# Fitting a minibinder to Cas5

How does a small protein hold on to a surface that is oily in one place, acidic in another and basic in a third? Nonpolar side chains gain from burial, while charged ones give up water reluctantly and need partners in return. This is the problem a 72-residue minibinder faces on the CRISPR-associated protein Cas5 from Methanomicrobiales. All structures and outcomes here are computed predictions, untested by experiment.

Target sequence: MNLLIISRPGVRIYHELRKSETAWYALRFYDPLETPIGIYISIGSLSAALSLASDLKYFIRKYGIDHFFEVKPGLFCTSAVAKSKYLTRDNASGKWPWKIYVQIDSNATINRYSTLPENGIIVVDGKTQGDYLIPVYCTEEEYVVFQYVF

Starting binder: MTAEERNKQIIKEAYALLMARYERELAAGRVEEKTPSEIFEMGATLVREFRAASAAGKDDEFLARQRAKLRQ

In silico complex, binder last:
């Protein structure tokens, strides 16, 4: 399972974490990977991933835009879903009814959609190295916010 | 207007009031900047509060409370 932290524009969060003795110590048992949009951390369990995100909360707020938990390859969820005691492989893998699509471009801009475009393709092509589209499971209440506000 | 449409309008207004208060508190230095996930969790909490108020028939009281919070 993995923790994805998305850097603020112009920030290399990997670099900022390496500069901090406290943050780098929190990462001592993990193999963090710098990506074009931030940092990707392989973690053995969901509870360890939640604990690490808590330990890094200051750095995520200061240097990051957002973070998501990859519970299965290509399947992400919000922190609220990750904390849910009902999160299971089956629930996370396709039975979870509330999902958004998060687009992250090379400028670290995050756009959220309740549905994909009709042809399933984002018109803004990720021809550059920065464009990502990930499905993110969210709580019903988070989904209502996306549906009613955005 | 359907009940769903009315609920959307109430939630949309309540969320705008919540964000206006957050921005005021941020500008005053009384709170720290929140991540998008933390902001969406604030919105999710607001939706839960609305649903509880709506189940009790208190939609107008809910919205009045949100307006009052912005004035403080």
């Amino acid at each position: 399972m993995n923790l994805l932290i998305i850097s603020r524009p112009g920030v290399r969060i990997y670099h900022e974490l390496r500069k901090s003795e406290t943050a780098w110590y929190a990462l001592r048992f993990y193999d963090p990977l710098e990506t074009p949009i931030g940092i990707y951390i392989s973690i053995g369990s969901l509870s360890a991933a939640l604990s690490l995100a808590s330990d890094l909360k200051y750095f995520i707020r200061k240097y990051g835009i957002d973070h998501f938990f990859e519970v299965k390859p290509g399947l992400f969820c919000t922190s609220a879903v990750a904390k849910s005691k009902y999160l299971t492989r089956d629930n996370a893998s396709g039975k979870w009814p509330w999902k958004i699509y998060v687009q992250i471009d090379s400028n670290a801009t995050i756009n959220r959609y309740s549905t994909l475009p009709e042809n399933g393709i984002i018109v803004v092509d990720g021809k550059t190295q920065g464009d990502y589209l990930i499905p993110v499971y969210c709580t019903e209440e988070e989904y209502v916010v996306f549906q009613y506000v955005f | 207007m359907t009940a769903e449409e009315r609920n959307k309008q109430i939630i949309k207004e309540a969320y705008a009031l919540l964000m206006a208060r957050y921005e005021r508190e941020l500008a005053a230095g009384r709170v720290e900047e929140k991540t998008p996930s933390e902001i969406f969790e604030m919105g999710a909490t607001l939706v839960r509060e609305f649903r509880a108020a709506s189940a009790a028939g208190k939609d107008d009281e809910f919205l009045a409370r949100q307006r009052a919070k912005l004035r403080q």

The binder begins with its first helix against the target's Tyr148 and Val149. A loop passes the target's Arg61 and leads into a second helix, which meets Ile65, Asp66 and the target's C-terminal stretch from Glu140 to Phe150. Each step mutates the working design, meaning the best binder so far, and is judged against it.

## 1. A44I

The binder's Ala44, in the second helix, rests against the target's Glu141 and Glu142. Is A44I harmful or helpful?

Neither, the prediction suggests, so alanine stays. Isoleucine also reaches the target's Val145. At the target's Glu141, the binder's Arg48 gains a salt bridge while its Val47 loses contact, and these changes may roughly cancel.

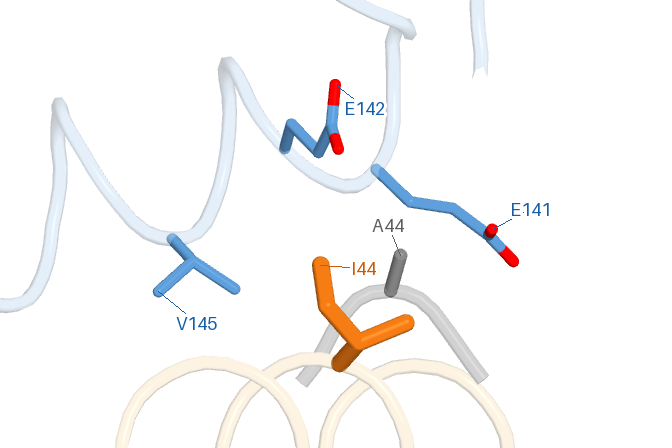
A44I beside Glu141, Glu142 and Val145, with the old side chain in gray, the new one in orange and the target's residues in blue. These views use one predicted model apiece and draw its polar contacts as dashes; the text follows the consensus of the predictions, so the two can differ.

## 2. R51N

Farther along that helix, Arg51 forms salt bridges with the target's Glu140 and Glu141. True or false: with R51N, the binder no longer binds as well as the working design?

False; it is predicted to bind about as well, and the mutation is set aside. Asparagine makes no lasting contact. The salt bridges may be worth little because water competes for the charges.

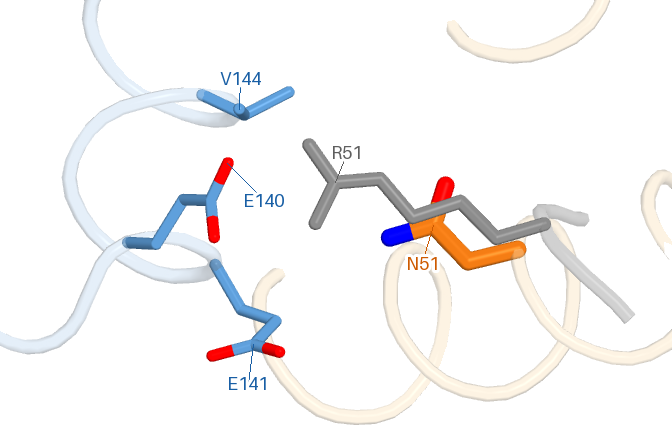
R51N with the target's Glu140, Glu141 and Val144.

## 3. G43L

The second helix's Gly43 only grazes the target's Val145. Would G43L hurt the binder's grip?

Yes, it is expected to weaken binding, so glycine remains. The variant cannot be placed on the target with confidence, leaving no reliable contacts to read. Leucine may be too large for the gap.

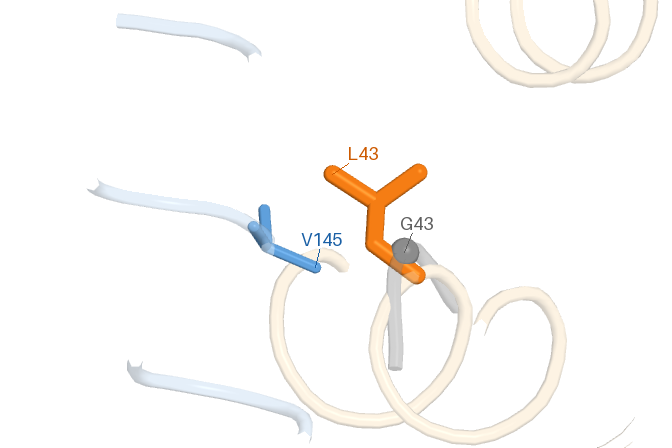
G43L with the target's Val145.

## 4. N7F

Asn7, in the binder's first helix, has no stable contact with the target. Would N7F be preferred over the working design?

No; neither is predicted to bind better, and asparagine stays. The ring lies against the target's Val144 and Tyr148, but the binder's Ile11 loses touch with that tyrosine. One nonpolar contact seems to replace another.

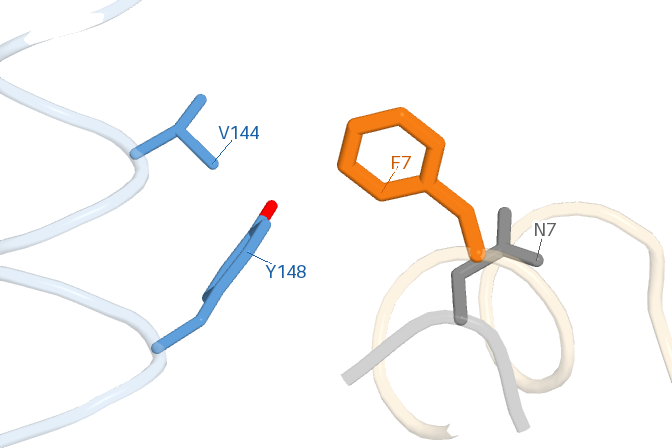
N7F with the target's Val144 and Tyr148.

## 5. R51H

The binder's Arg51 still pairs with the target's Glu140 and Glu141. Does it attach better after R51H?

No, about as before in the prediction, so arginine stays. Histidine leans on Glu140 without a salt bridge. Like asparagine, it suggests that a positive charge is optional here.

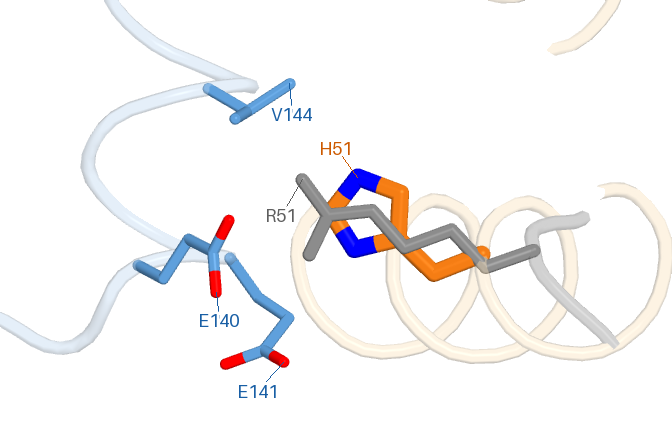
R51H with the target's Glu140, Glu141 and Val144.

## 6. G43A

The binder's Gly43 offers no side chain to the nearby target Val145. True or false: G43A would favor binding?

False; predicted binding is essentially unaffected, and glycine is retained. The added methyl group settles against Val145. Together with the leucine result, this implies room for a small side chain but little reward for it.

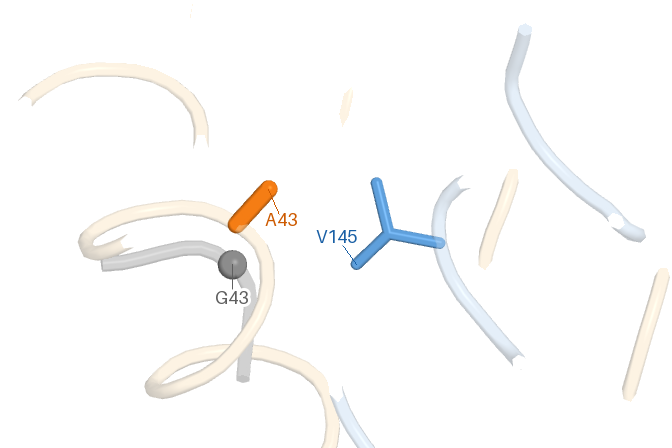
G43A with the target's Val145.

## 7. K12L

Lys12, in the first helix, brushes the target's Tyr148. Is K12L harmful or helpful?

Apparently neither, as modelled, so lysine stays. Leucine meets the target's Val149, and the binder's Thr35 picks up the target's Ile65. These contacts look chemically suitable but do not explain the lack of gain.

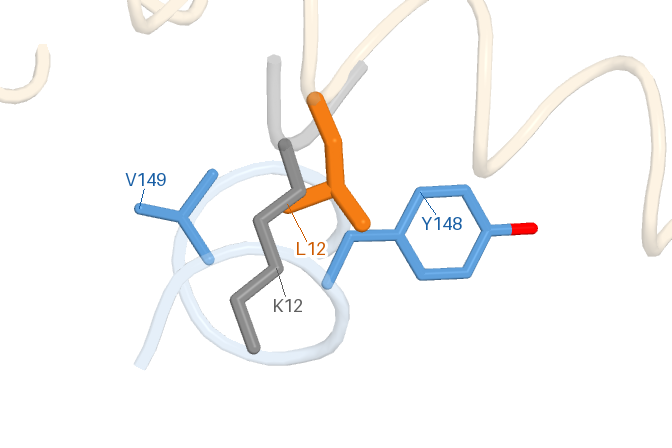
K12L with the target's Tyr148 and Val149.

## 8. K8E

One turn earlier, the binder's Lys8 lies against the target's Tyr148. True or false: with K8E, the binder falls short of the working design?

False; it is expected to bind just as well, and the mutation is not adopted. Glutamate touches the same ring, so the contact probably relies on the side chain's carbon stem more than its charge.

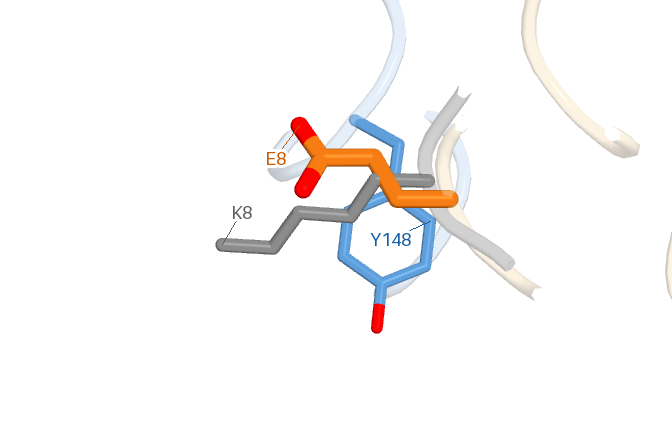
K8E with the target's Tyr148.

## 9. V31P

Val31, in the loop between the binder's helices, makes no lasting target contact. Would V31P hurt the grip?

No, it is predicted to improve it greatly, and V31P enters the working design. Proline nestles against the target's Lys62. Elsewhere the binder's Leu26, Ile11 and Phe40 gain contacts with the target's Arg8, Val145 and Val149, respectively. Proline restricts its own backbone, so it may hold the loop in a shape that seats both helices better.

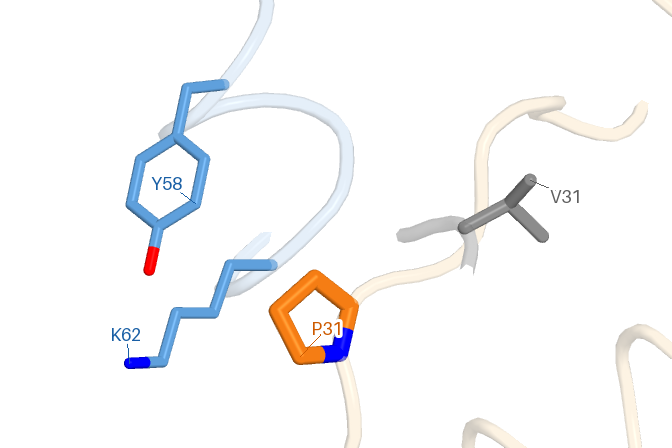
V31P with the target's Tyr58 and Lys62, the old binder superimposed on the new pose.

## 10. Y22F

The first helix's Tyr22 makes only glancing contact with the target's Ile65. Would Y22F be preferred over the working design?

No, the working design is predicted to bind far better and is kept. Phenylalanine finds no steady partner. The binder's Phe40 gains the target's Glu142, but the recently gained contacts of its Ile11, Leu26 and Pro31 vanish. Since only a hydroxyl is removed, that group plausibly supports the bound arrangement through hydrogen bonding.

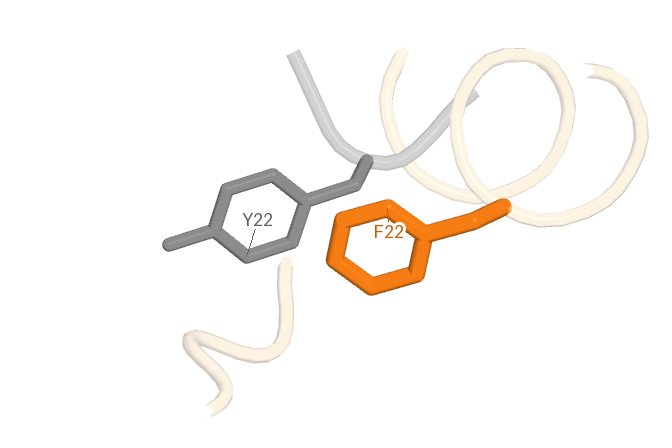
Y22F, with the old binder superimposed on the new pose and no target residue near enough to draw.

## 11. N7F

With Pro31 in place, the binder's Asn7 still lacks a steady target partner. Does the binder attach better after N7F?

No, its predicted hold is much the same, so asparagine stays. The ring touches the target's Tyr148, to which the binder's Glu4 now hydrogen-bonds. However, the binder's Lys12 leaves Tyr148 and its Ile11 leaves the target's Val145, which again looks like an even trade.

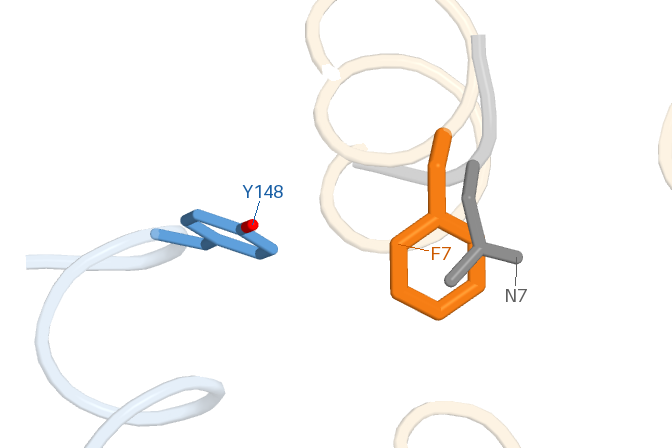
N7F with the target's Tyr148.

## 12. E32A

The loop's Glu32 barely reaches the target's Arg61. True or false: relative to the working design, E32A would favor binding?

True, according to the prediction, and E32A joins V31P in the working design. Ala32 forms a hydrogen bond with Arg61, backbone to backbone. Glutamate might seem the natural partner for arginine, but the smaller, uncharged side chain probably lets the main chains meet.

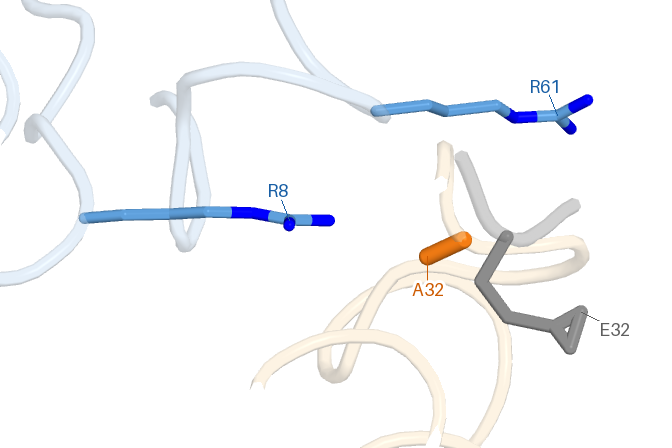
E32A with the target's Arg8 and Arg61.

## 13. N7F

In the design carrying Pro31 and Ala32, Asn7 remains without a stable target contact. Is N7F harmful or helpful here?

Neither, by prediction, and it is left out. The ring meets the target's Tyr148, while the binder's Ile11 and Lys12 again lose the target's Val145 and Tyr148, suggesting the same trade. The binder's Tyr22 also hydrogen-bonds to the backbone of the target's Ile65, a possible clue to its hydroxyl's role.

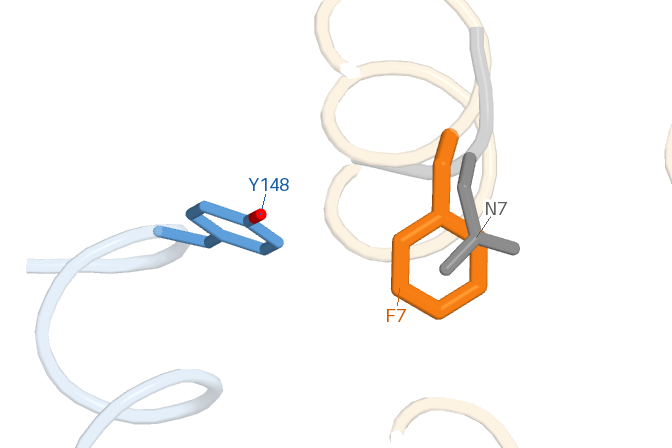
N7F with the target's Tyr148.

## 14. R30E

The loop's Arg30 has a backbone hydrogen bond to the target's Arg8. True or false: with R30E, the binder no longer matches the working design?

False; computed binding holds level, and arginine stays. Glutamate keeps the hydrogen bond, presumably because a main-chain interaction can survive a reversal of side-chain charge.

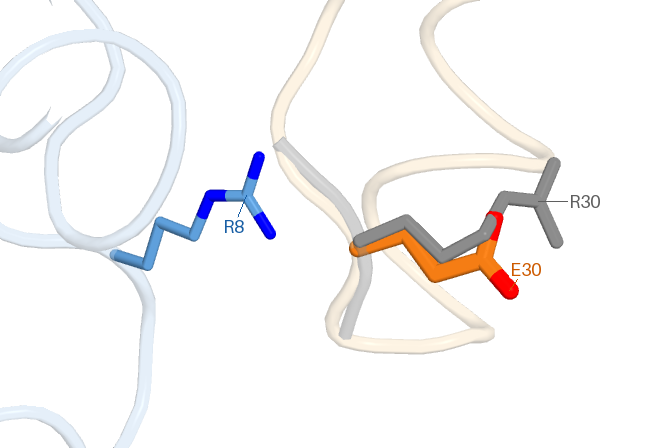
R30E with the target's Arg8.

## 15. L17I

Leu17, in the first helix, has no steady contact with the target. Would L17I hurt the grip?

No, binding is expected to hold steady, and leucine is retained. Isoleucine makes no lasting contact either, so this similar side chain likely leaves the interface undisturbed.

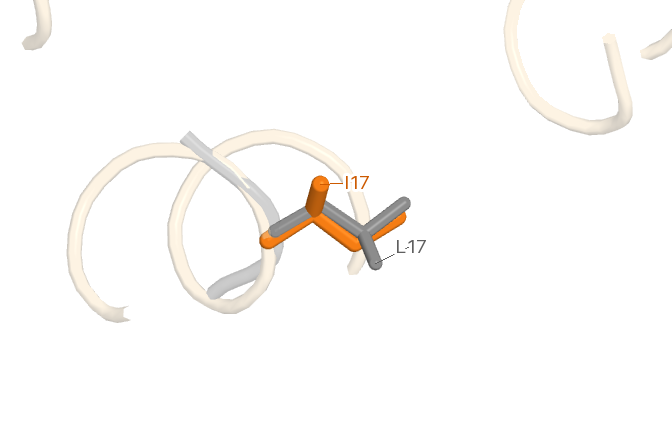
L17I, with no target residue near enough to draw.

## 16. E33K

The loop's Glu33 makes a backbone hydrogen bond to the target's Arg61. Would E33K be preferred over the working design?

No; the prediction favors neither, so glutamate stays. Lysine preserves the bond. As at binder position 30, the backbone appears to matter more than the charge.

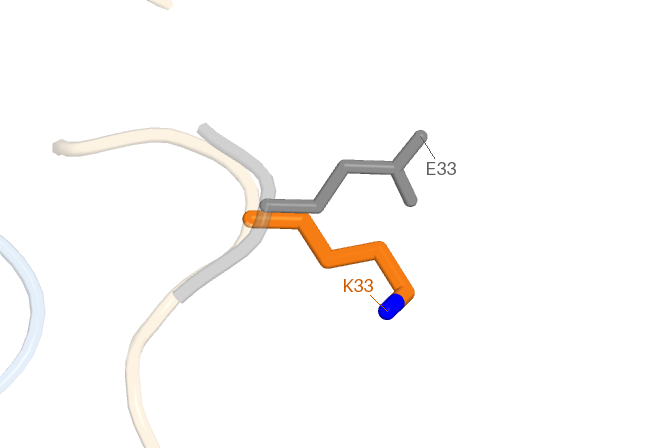
E33K, with no target residue near enough to draw.

## 17. F40Y

Phe40, in the second helix, sits among the target's Val145, Phe146, Val149 and Phe150. Does the binder attach better after F40Y?

No, it is modelled to attach about as before, and phenylalanine stays. Tyrosine trades the target's Val149 for Arg112, and the binder's Glu41 is no longer close to the like-charged target Glu142. Either ring seems adequate for this hydrophobic patch.

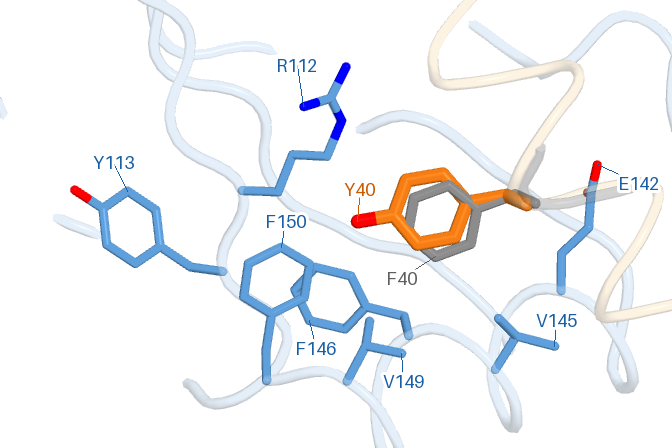
F40Y with the target's Arg112, Tyr113, Glu142, Val145, Phe146, Val149 and Phe150.

## 18. A32P

The binder's Ala32 shares a main-chain hydrogen bond with the target's Arg61. True or false: A32P would favor binding?

False; it is predicted to disfavor binding, so alanine remains. Proline only skims Arg61, and the binder's Arg30 loses its backbone bond to the target's Arg8. Proline has no amide hydrogen to donate and limits backbone angles, either of which could spoil the pairing.

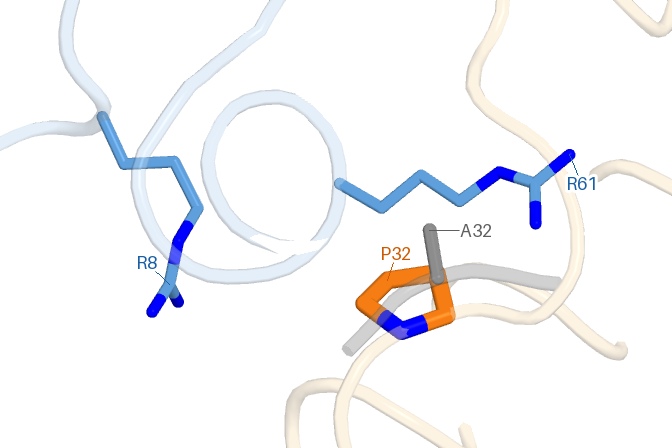
A32P with the target's Arg8 and Arg61.

## 19. G29A

The loop's Gly29 lightly touches the target's Arg8 and Lys62. Is G29A harmful or helpful?

Very harmful, the prediction indicates, and glycine is kept. Alanine has no steady target contact, and the binder's Ile11, Lys12 and Leu26 lose the target's Val145, Tyr148 and Arg8, respectively. The binder's Tyr15 gains Val145, but its Lys34 comes near the like-charged target Arg61. The turn may need backbone angles that only glycine adopts easily.

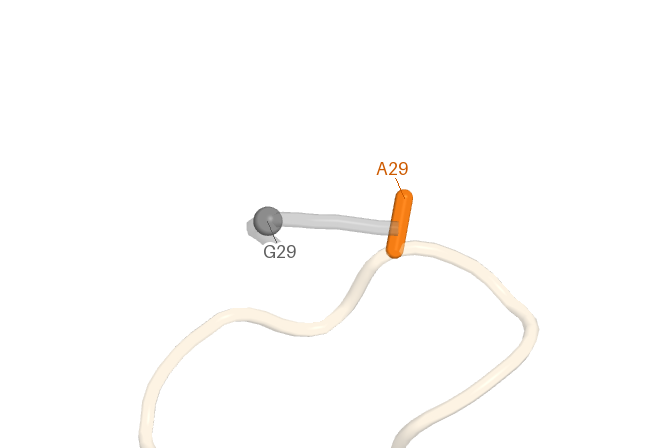
G29A, with the old binder superimposed on the new pose and no target residue near enough to draw.

## What this target wants

The best design overall carries V31P+E32A. It is predicted to bind far better than the starting binder, with a confidently modelled interface.

Final binder: MTAEERNKQIIKEAYALLMARYERELAAGRPAEKTPSEIFEMGATLVREFRAASAAGKDDEFLARQRAKLRQ

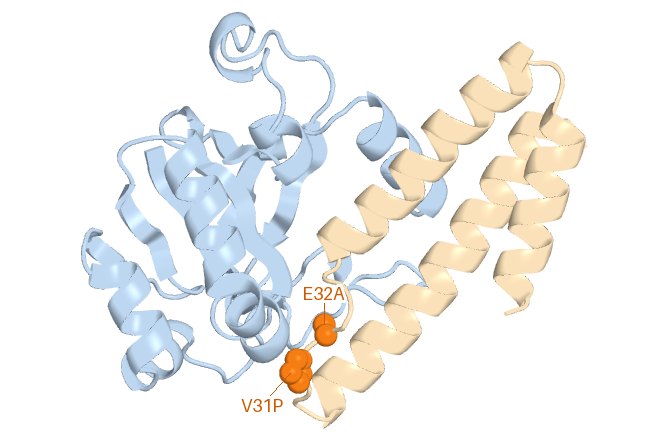
The whole final complex, with the target in pale blue, the binder in pale orange and the side chains that differ from the start as orange spheres.

The predictions favor a binder whose loop fits closely along the target's Arg8, Arg61 and Lys62. That means glycine at binder position 29, proline at 31, against the target's Tyr58 and Lys62, and a small residue with a free backbone amide, such as alanine, at 32. Positions 30 and 33 bond through their backbones and accept either charge. Nearby, the binder's Tyr22 should keep its hydroxyl.

The helices supply the rest of the modelled interface. An aromatic ring at binder position 40 covers the target's Val145, Phe146, Val149 and Phe150, with the binder's Ile11 and Tyr15 adding nonpolar contact alongside. The binder's Ser37 hydrogen-bonds to the target's Asp66, and its Glu38 pairs with the target's Arg61, though neither is tested by mutation.

Extra hydrophobic bulk at binder positions 7, 12 or 44 brings no predicted gain, and the salt bridges at 51 appear dispensable. The predictions argue against a side chain as large as leucine at 43, proline at 32, phenylalanine at 22 and even a methyl group at 29.